# Mutating a minibinder against a bacterial TNase-like protein

The target, a bacterial TNase-like domain-containing protein: MDGRGLGAFVERVSDGDTLELVYSLEFGIVRRARARLIGVDTAETFGRAPGSTERVDGERQAAFVRDWVAAGVTPPRQAWPFVALVHGADKYGRDLVDLVRVRDGRSLVADLVAAFPSVAQGARLAGSG

The starting design, an 83-residue minibinder: SEENRRAAKALFRKLEELIKLLKELERELKEAGGDDEEIQEKIRRLREQIEYFFAVVERAIKNNGLDKFAKKKKKIRKKWKSL

A model of the two together, with the target as the first chain:
Amino acid sequence: MDGRGLGAFVERVSDGDTLELVYSLEFGIVRRARARLIGVDTAETFGRAPGSTERVDGERQAAFVRDWVAAGVTPPRQAWPFVALVHGADKYGRDLVDLVRVRDGRSLVADLVAAFPSVAQGARLAGSG
Amino acid sequence: SEENRRAAKALFRKLEELIKLLKELERELKEAGGDDEEIQEKIRRLREQIEYFFAVVERAIKNNGLDKFAKKKKKIRKKWKSL
Repeated sequence: MDGRGLGAFVERVSDGDTLELVYSLEFGIVRRARARLIGVDTAETFGRAPGSTERVDGERQAAFVRDWVAAGVTPPRQAWPFVALVHGADKYGRDLVDLVRVRDGRSLVADLVAAFPSVAQGARLAGSG
Repeated sequence: SEENRRAAKALFRKLEELIKLLKELERELKEAGGDDEEIQEKIRRLREQIEYFFAVVERAIKNNGLDKFAKKKKKIRKKWKSL
């Protein structure tokens, strides 16, 4: 799949950097994908003590992503409220993505990093054009 | 931000790819005599898709401080309108 941008909707936010997406491919074809946000690592919640700093941070980051996605699907509804920008796949078969919200053009990765700078992976991703 | 610039570059790449595909489909339609209904429908859907991505690029430039990309958008839209 060599398209960099695909119309998309979000079936599920699994945690702050992991989503389940459906893409609109050319000519009416759709595809489900497991996706990970490129260039970020949100804090882990699974297996962490309730109230711990890491769990609280992870819950806040996941809530941010869920709210960000929800803001993109308020009425009037669109079939493809996001653009998935696909930058390849990881070794586990997940697409490495950013999402752009169609209604306002905002990038999920950019907004997440702006709200929680600590989620950026420490080295900036090199642009590949 | 670097993340916003990366997103804009990817959106422009998508637009360029779709416009290239449209040119290929229009060539195929001409070779089929101009009245192949299946190719005509593909072209119609592709034109809608191109406008969808233009709208997204426009909003991204406006709302994310990407004025540096305004010239690139105008260049691609002019190319698009020539089709």

The site combined hydrophobic strand residues of the target, including Leu6, Val83, Leu85 and Val100, with exposed backbone along its loop from Val102 to Ser107. The binder's first helix reached the target's Val109, Ala110, Leu85, Gly5 and Glu26. Its second ran from the target's Phe27, across Val83, to that loop.

All structures and binding outcomes here were computed, not measured. Each mutant was built on the working design, the best so far, and compared with it.

## The second helix, from loop to strands

Arginine in place of the binder's Asn64 greatly reduced predicted binding. Asparagine had hydrogen-bonded to the backbone of the target's Gly105. Arginine traded that bond for a salt bridge with the target's Asp111, but also brought its positive charge near the target's Arg106. Repulsion and the lost bond may have outweighed the new pairing.

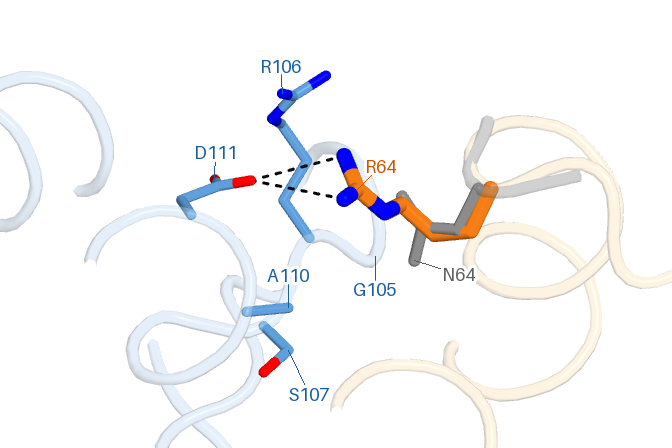
Arginine in place of Asn64 near the target's Gly105, Arg106 and Asp111, with the old side chain gray, the new one orange and target residues blue. These views use one predicted model apiece and draw its polar contacts as dashes; the text counts only contacts that most of the models share.

With asparagine in place of Tyr52, histidine in place of Phe53 and valine in place of Ala60, predicted binding was sharply reduced. Tyr52 had hydrogen-bonded to the backbone of the target's Trp80 and Phe82 while resting on Val83 and Val102. Phe53 had covered the target's Gly5, Leu6 and Val83, and Ala60 its Gly105. No reliable complex emerged, plausibly because smaller, polar side chains suited this greasy surface poorly.

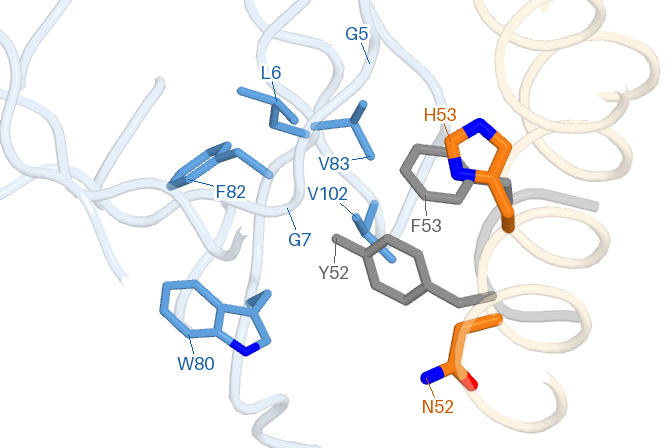
Asparagine in place of Tyr52 and histidine in place of Phe53, with the target's Leu6, Trp80, Phe82 and Val83.

## The interface rim and the loop backbone

Isoleucine in place of Arg6 left predicted binding essentially unchanged. Arginine had leaned on the target's His87, which isoleucine only grazed, so that contact seemed to matter little.

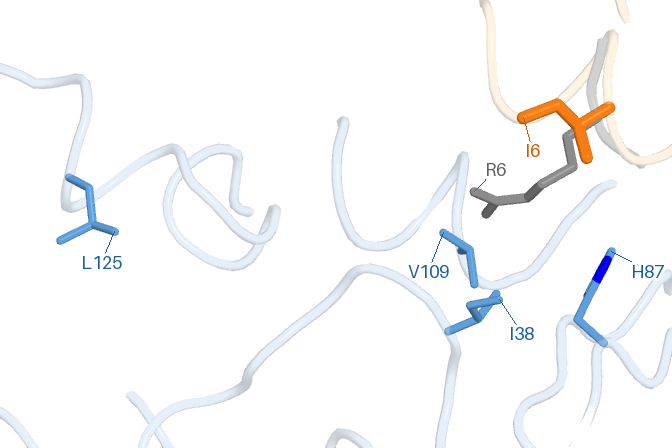
Isoleucine in place of Arg6, near the target's His87 and Val109.

A mutant with lysine in place of Glu3 and asparagine in place of both Arg6 and Arg59 had greatly reduced predicted binding. Lys3 kept glutamate's contacts with the target's Val109 and Ala110, but neither asparagine held on to the target. Arg59 had hydrogen-bonded to the backbone of the target's Val102 and lain along Arg103 and Asp104. Losing that grip may have contributed, as may the charge reversal at position 3.

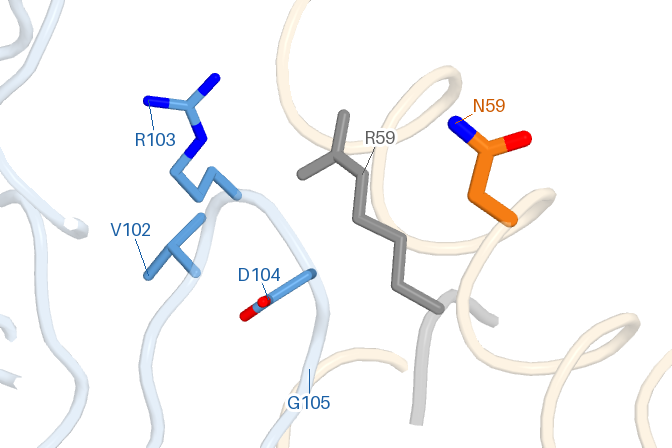
Asparagine in place of Arg59, beside the target's Val102 to Gly105.

Glutamine in place of Arg45, valine in place of Tyr52 and glutamate in place of Arg59 together reduced predicted binding severely. The mutant's placement was uncertain. Arg45 had had no stable partner, but the other two had bonded to target backbone, which valine's side chain cannot do. Glutamate also lacks arginine's hydrogen-bond donors and might have been repelled by the target's Asp104.

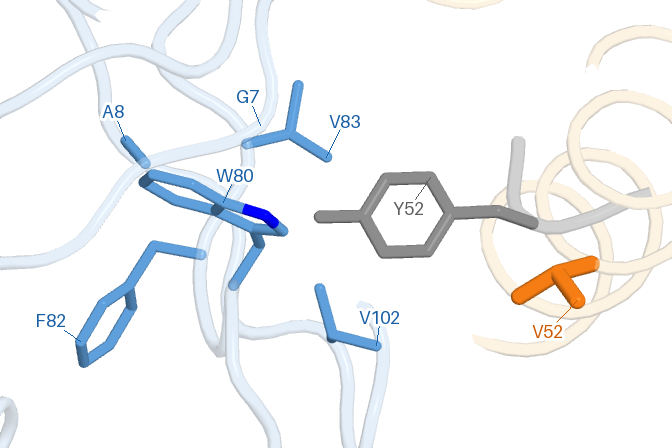
Valine in place of Tyr52, laid onto the working design's pose near the target's Trp80, Phe82, Val83 and Val102.

## Around the target's Phe27 and strand surface

Valine in place of Leu18, phenylalanine in place of Leu21 and leucine in place of Arg45 greatly reduced predicted binding. The original leucines had only brushed the target's Glu26 and Phe27, respectively, so lost contacts hardly explained why no dependable complex formed. The mutations may have disturbed packing between the binder's own helices.

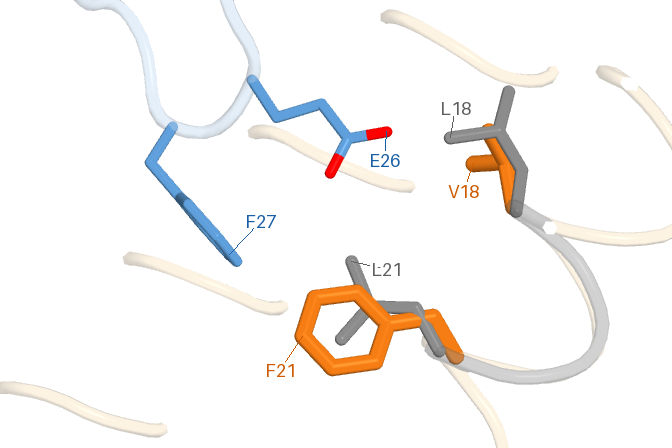
Valine in place of Leu18 and phenylalanine in place of Leu21, by the target's Glu26 and Phe27.

When arginine went in place of Ala7, histidine in place of Arg13 and valine in place of Lys42, predicted binding was again much reduced. The model could not place this mutant with confidence. Ala7 had sat just within reach of the target's Leu85, Asp98, Val100 and Ser107, perhaps leaving too little room for arginine. Arg13 had made no lasting contact, while Lys42 had lain against the target's Phe27.

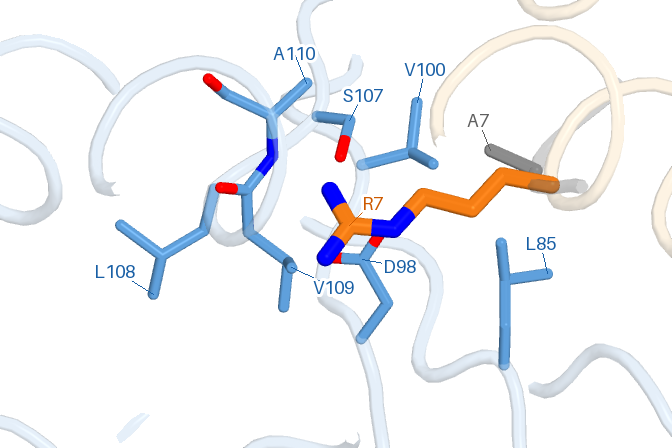
Arginine in place of Ala7, laid onto the working design's pose among the target's Leu85, Asp98, Val100 and Ser107.

Lysine in place of both Arg45 and Gln49, with arginine in place of Tyr52, left predicted binding about unchanged. Position 45 stayed free of the target, Arg52 kept none of tyrosine's contacts, and the binder's Lys14 and Phe53 slipped off the target's Gly5. Lys49 did settle on the target's Leu6, where glutamine had merely skimmed Glu26. That may have compensated, but the contacts did not fully explain the tolerance.

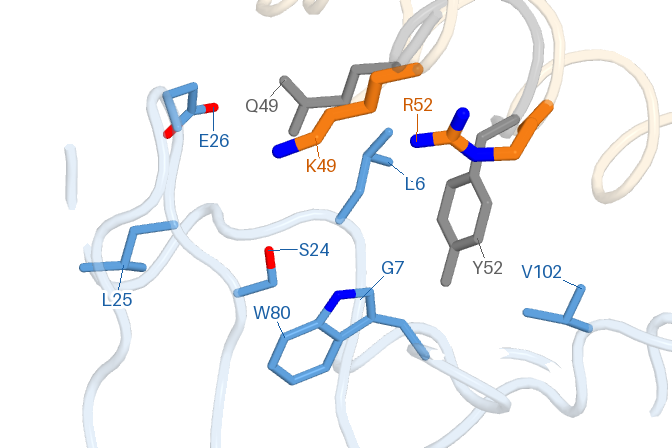
Arginine in place of Tyr52 and lysine in place of Gln49, near the target's Leu6, Glu26 and Trp80.

## Polar contacts on both helices

Serine in place of Arg6 and tyrosine in place of both Arg59 and Asn63 reduced predicted binding by a wide margin. No trustworthy arrangement was found. Arg6 had touched the target's His87, while Arg59 and Asn63 had bonded to the backbone of its Val102 and Asp104. Bulky, rigid rings may have been unable to reproduce those bonds.

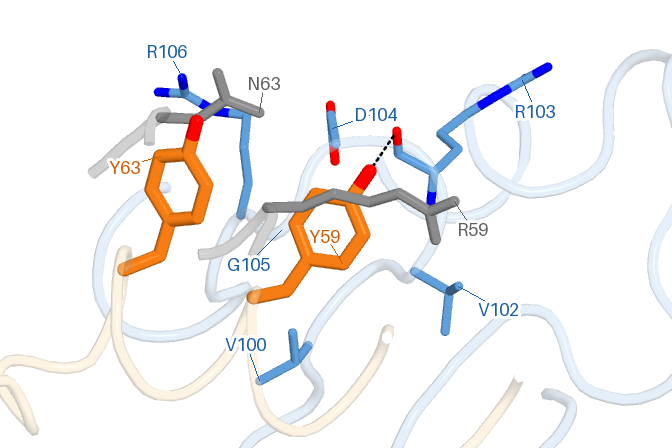
Tyrosines in place of Arg59 and Asn63, along the target's Val102 to Arg106.

Glutamate in place of Arg13, glutamine in place of Lys14 and valine in place of Tyr52 gave greatly reduced predicted binding. Position 13 still had no steady partner. Gln14 kept lysine's hydrogen bond to the backbone of the target's Gly5 and touched Arg4 but, being neutral, lost the salt bridge to Glu26. Val52 made none of tyrosine's contacts, and the binder's Val56 left the target's Val83. Any of these losses could have mattered.

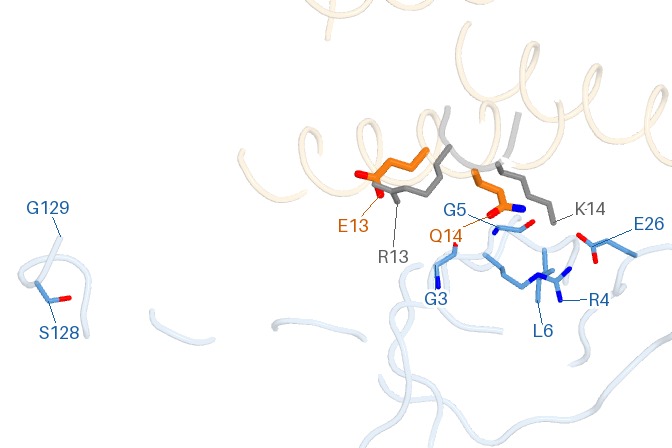
Glutamate in place of Arg13 and glutamine in place of Lys14, near the target's Arg4, Gly5 and Glu26.

With isoleucine in place of Glu3, tyrosine in place of Asn63 and tryptophan in place of Asn64, predicted binding was strongly reduced. Ile3 still met the target's Val109 and Ala110. Tyr63 exchanged the backbone bond at the target's Asp104 for a bond to Arg106, and Trp64 kept the Gly105 bond while reaching Ala110. Elsewhere, the binder gained contacts at the target's Glu26 and Phe27 and lost one at Val100. These changes offered no clear explanation.

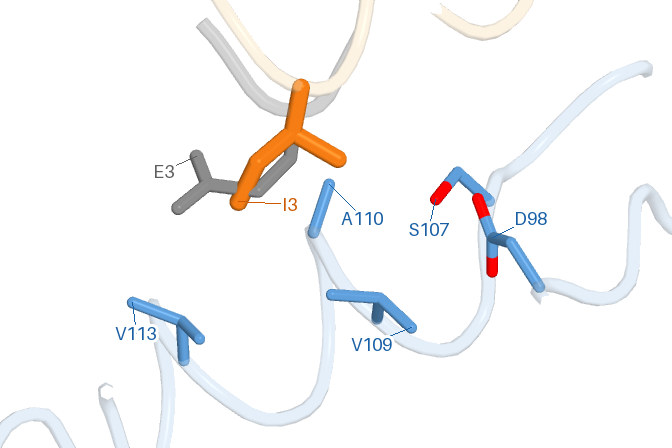
Isoleucine in place of Glu3, beside the target's Val109 and Ala110.

## The flanks of the site

Glutamate in place of Arg6 left predicted binding roughly unchanged. The contact with the target's His87 disappeared, as did those of the binder's Leu11 with the target's Leu85 and Val100. Like isoleucine earlier, this charge reversal suggested a permissive position.

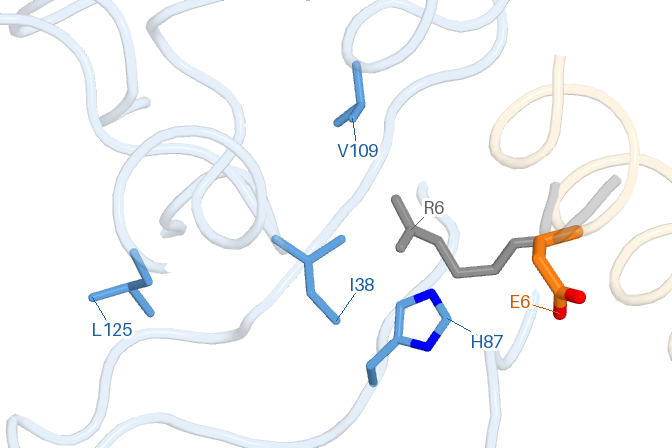
Glutamate in place of Arg6, near the target's His87.

Glutamine in place of Arg45, this time alone, improved predicted binding. Arginine had made no persistent contact, and glutamine only lightly touched the target's Phe27 and Gly28. A shorter, neutral side chain may have sat more comfortably there, though such faint contacts did not establish why. This mutant became the working design.

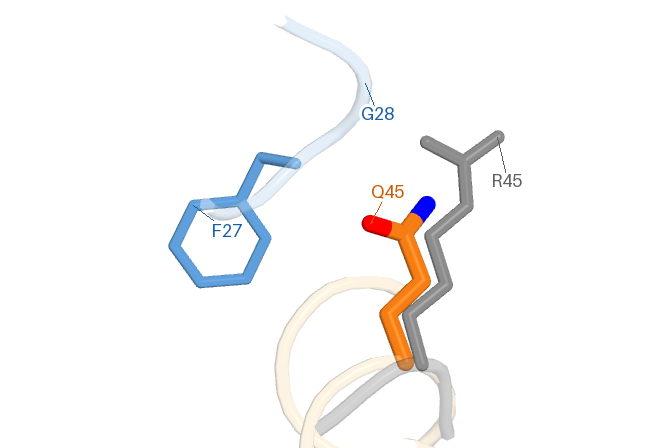
Glutamine in place of Arg45, next to the target's Phe27 and Gly28.

Arginine in place of Lys14 reduced predicted binding. It preserved the bond to the target's Gly5 and the salt bridge with Glu26, but pressed against the target's positively charged Arg4. The binder's Tyr52 also lost packing against the target's Gly7 and Trp80, and its bond to Phe82. Lysine seemingly reached Glu26 with less crowding and repulsion.

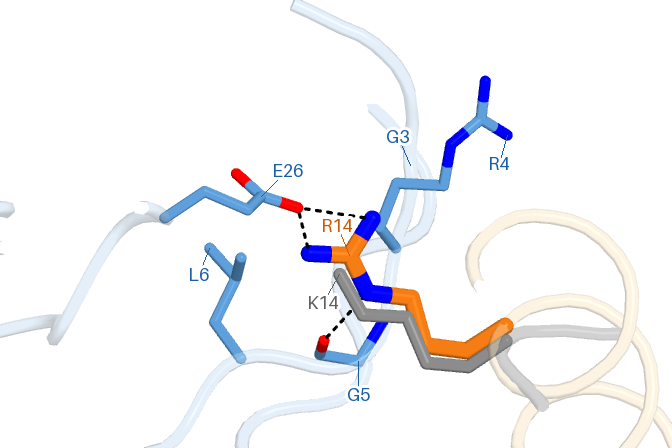
Arginine in place of Lys14, among the target's Arg4, Gly5 and Glu26.

On its own, asparagine in place of Arg59 reduced predicted binding. It kept the backbone bond to the target's Val102 and the contact with Asp104, and added a bond to the backbone of Arg103. The contacts therefore did not account for the decline.

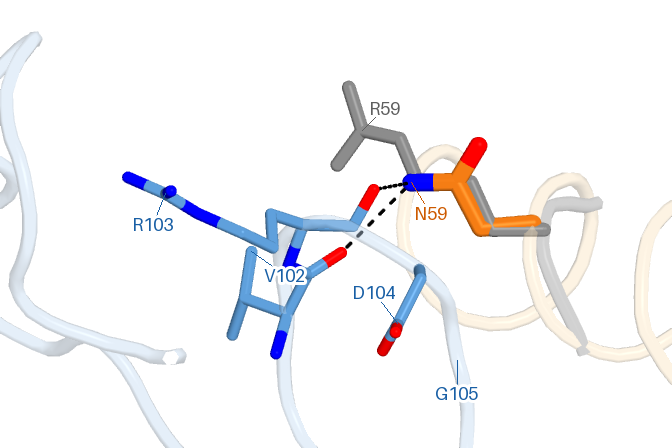
Asparagine in place of Arg59, facing the target's Val102, Arg103 and Asp104.

## The hydrophobic center and its neighbors

Isoleucine in place of Ala7 was enough to reduce predicted binding drastically. No credible complex remained. Isoleucine might seem a good match for the target's Leu85 and Val100, but alanine had already been within touching distance. Together with the earlier arginine mutant, this suggested a space too tight for large side chains.

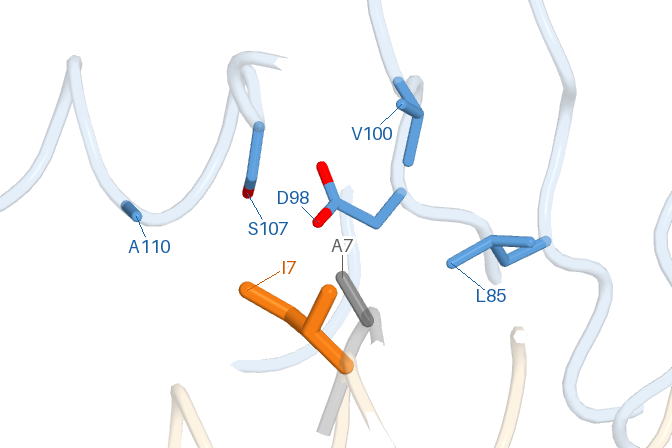
Isoleucine in place of Ala7, with the target's Leu85, Asp98, Val100 and Ser107.

Phenylalanine in place of Leu18, tryptophan in place of Phe53 and isoleucine in place of Val56 reduced predicted binding heavily. Phe18 stayed marginal, Trp53 lost the target's Leu6, and Ile56 kept its Val102 but lost Val83 and Val100. The binder's Leu11 also left the target's Val83, and the Lys14 salt bridge broke. The extra bulk may have wedged the surfaces apart.

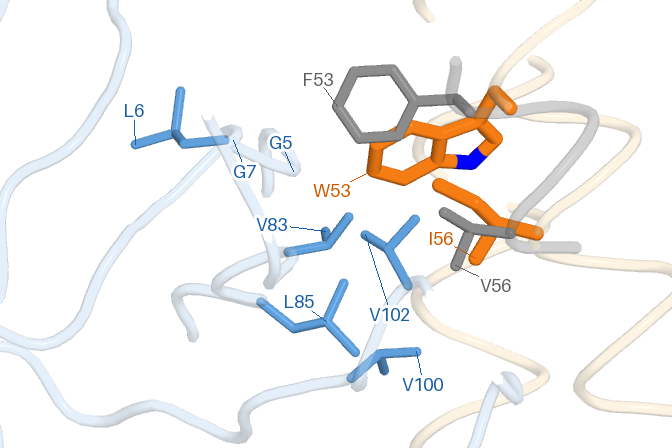
Tryptophan in place of Phe53 and isoleucine in place of Val56, over the target's Leu6, Val83, Val100 and Val102.

Leucine in place of Phe54, asparagine in place of Arg59 and valine in place of Ala60 improved predicted binding. Position 54 had no regular target contact before or after. Asn59 again bonded to the backbone of the target's Val102 and Arg103, and Val60 rested on Gly105 as alanine had. Contacts with the target's His87, Leu85 and Val100 were lost.

Since Asn59 alone had been unfavorable, the gain presumably depended on one or both of its companions. Valine might have fitted more snugly against the loop, or leucine might have adjusted the binder's own packing. All three mutations joined Gln45 in the working design.

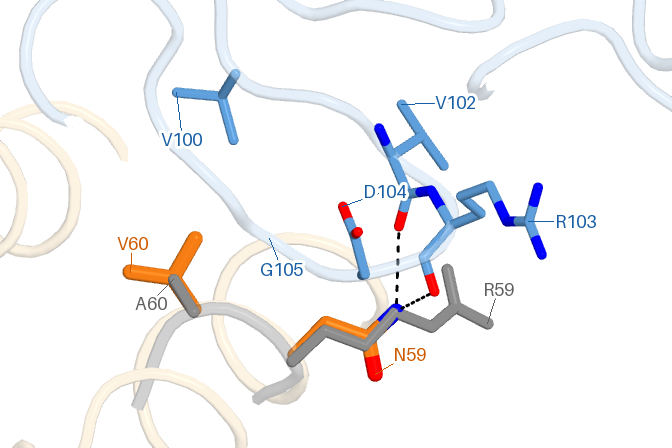
Asparagine in place of Arg59 and valine in place of Ala60, along the target's Val102 to Gly105.

Phenylalanine in place of Gln49 left predicted binding effectively unchanged. The ring kept glutamine's contact with the target's Glu26 and added Ser24, while the binder's Leu46 met the target's Phe27. Covering this partly polar edge apparently brought little, and Gln49 stayed.

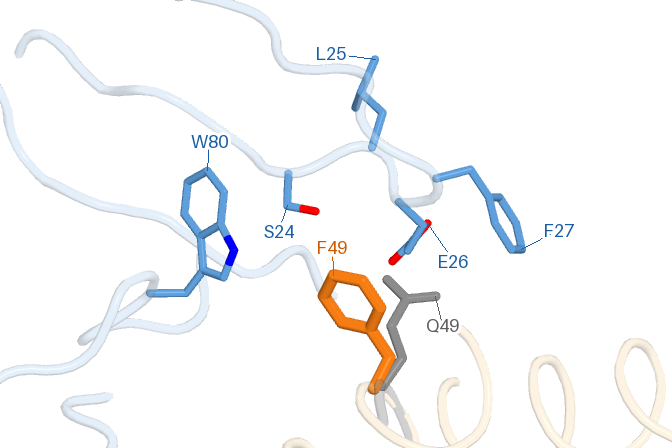
Phenylalanine in place of Gln49, near the target's Ser24, Glu26 and Phe27.

## What this target wants from a binder

The best design overall carried Gln45, Leu54, Asn59 and Val60, with a confidently modelled interface and improved predicted binding over the start.

Its sequence: SEENRRAAKALFRKLEELIKLLKELERELKEAGGDDEEIQEKIRQLREQIEYFLAVVENVIKNNGLDKFAKKKKKIRKKWKSL

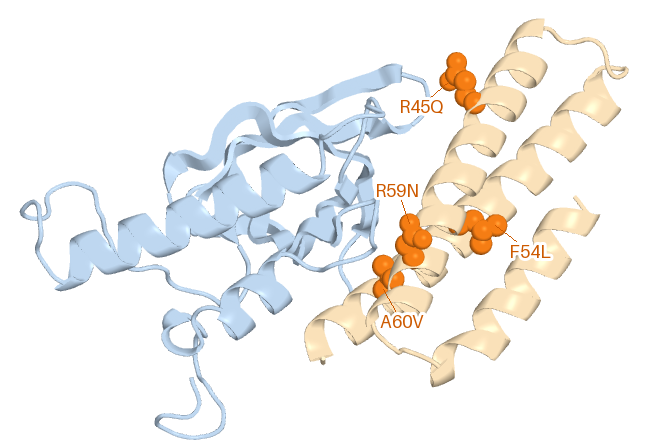
The whole final complex, with the target pale blue, the binder pale orange and side chains that differ from the start as orange spheres.

The predictions favored a closely fitted hydrophobic center, with the binder's Leu11, Tyr52, Phe53 and Val56 around the target's Val83. Tyr52 also bonded to target backbone, and only the mutant pairing Arg52 with lysines at 45 and 49 tolerated its loss. Position 7 was best left as small as alanine.

Around that center, they favored Lys14 reaching the target's Gly5 and Glu26, and neutral Gln45 near its Phe27. Along the target's Val102 to Gly105, they favored compact hydrogen-bonding side chains: Asn63, Asn64 and, when accompanied by Leu54 and Val60, Asn59. Binder positions 6 and 49 appeared more forgiving.

The predictions argued against arginine close to the target's Arg4 or Arg106 and, less certainly because the mutations came in groups, against extra bulk in the center or aromatic rings along the loop. Additional contacts were no guarantee of improved predicted binding.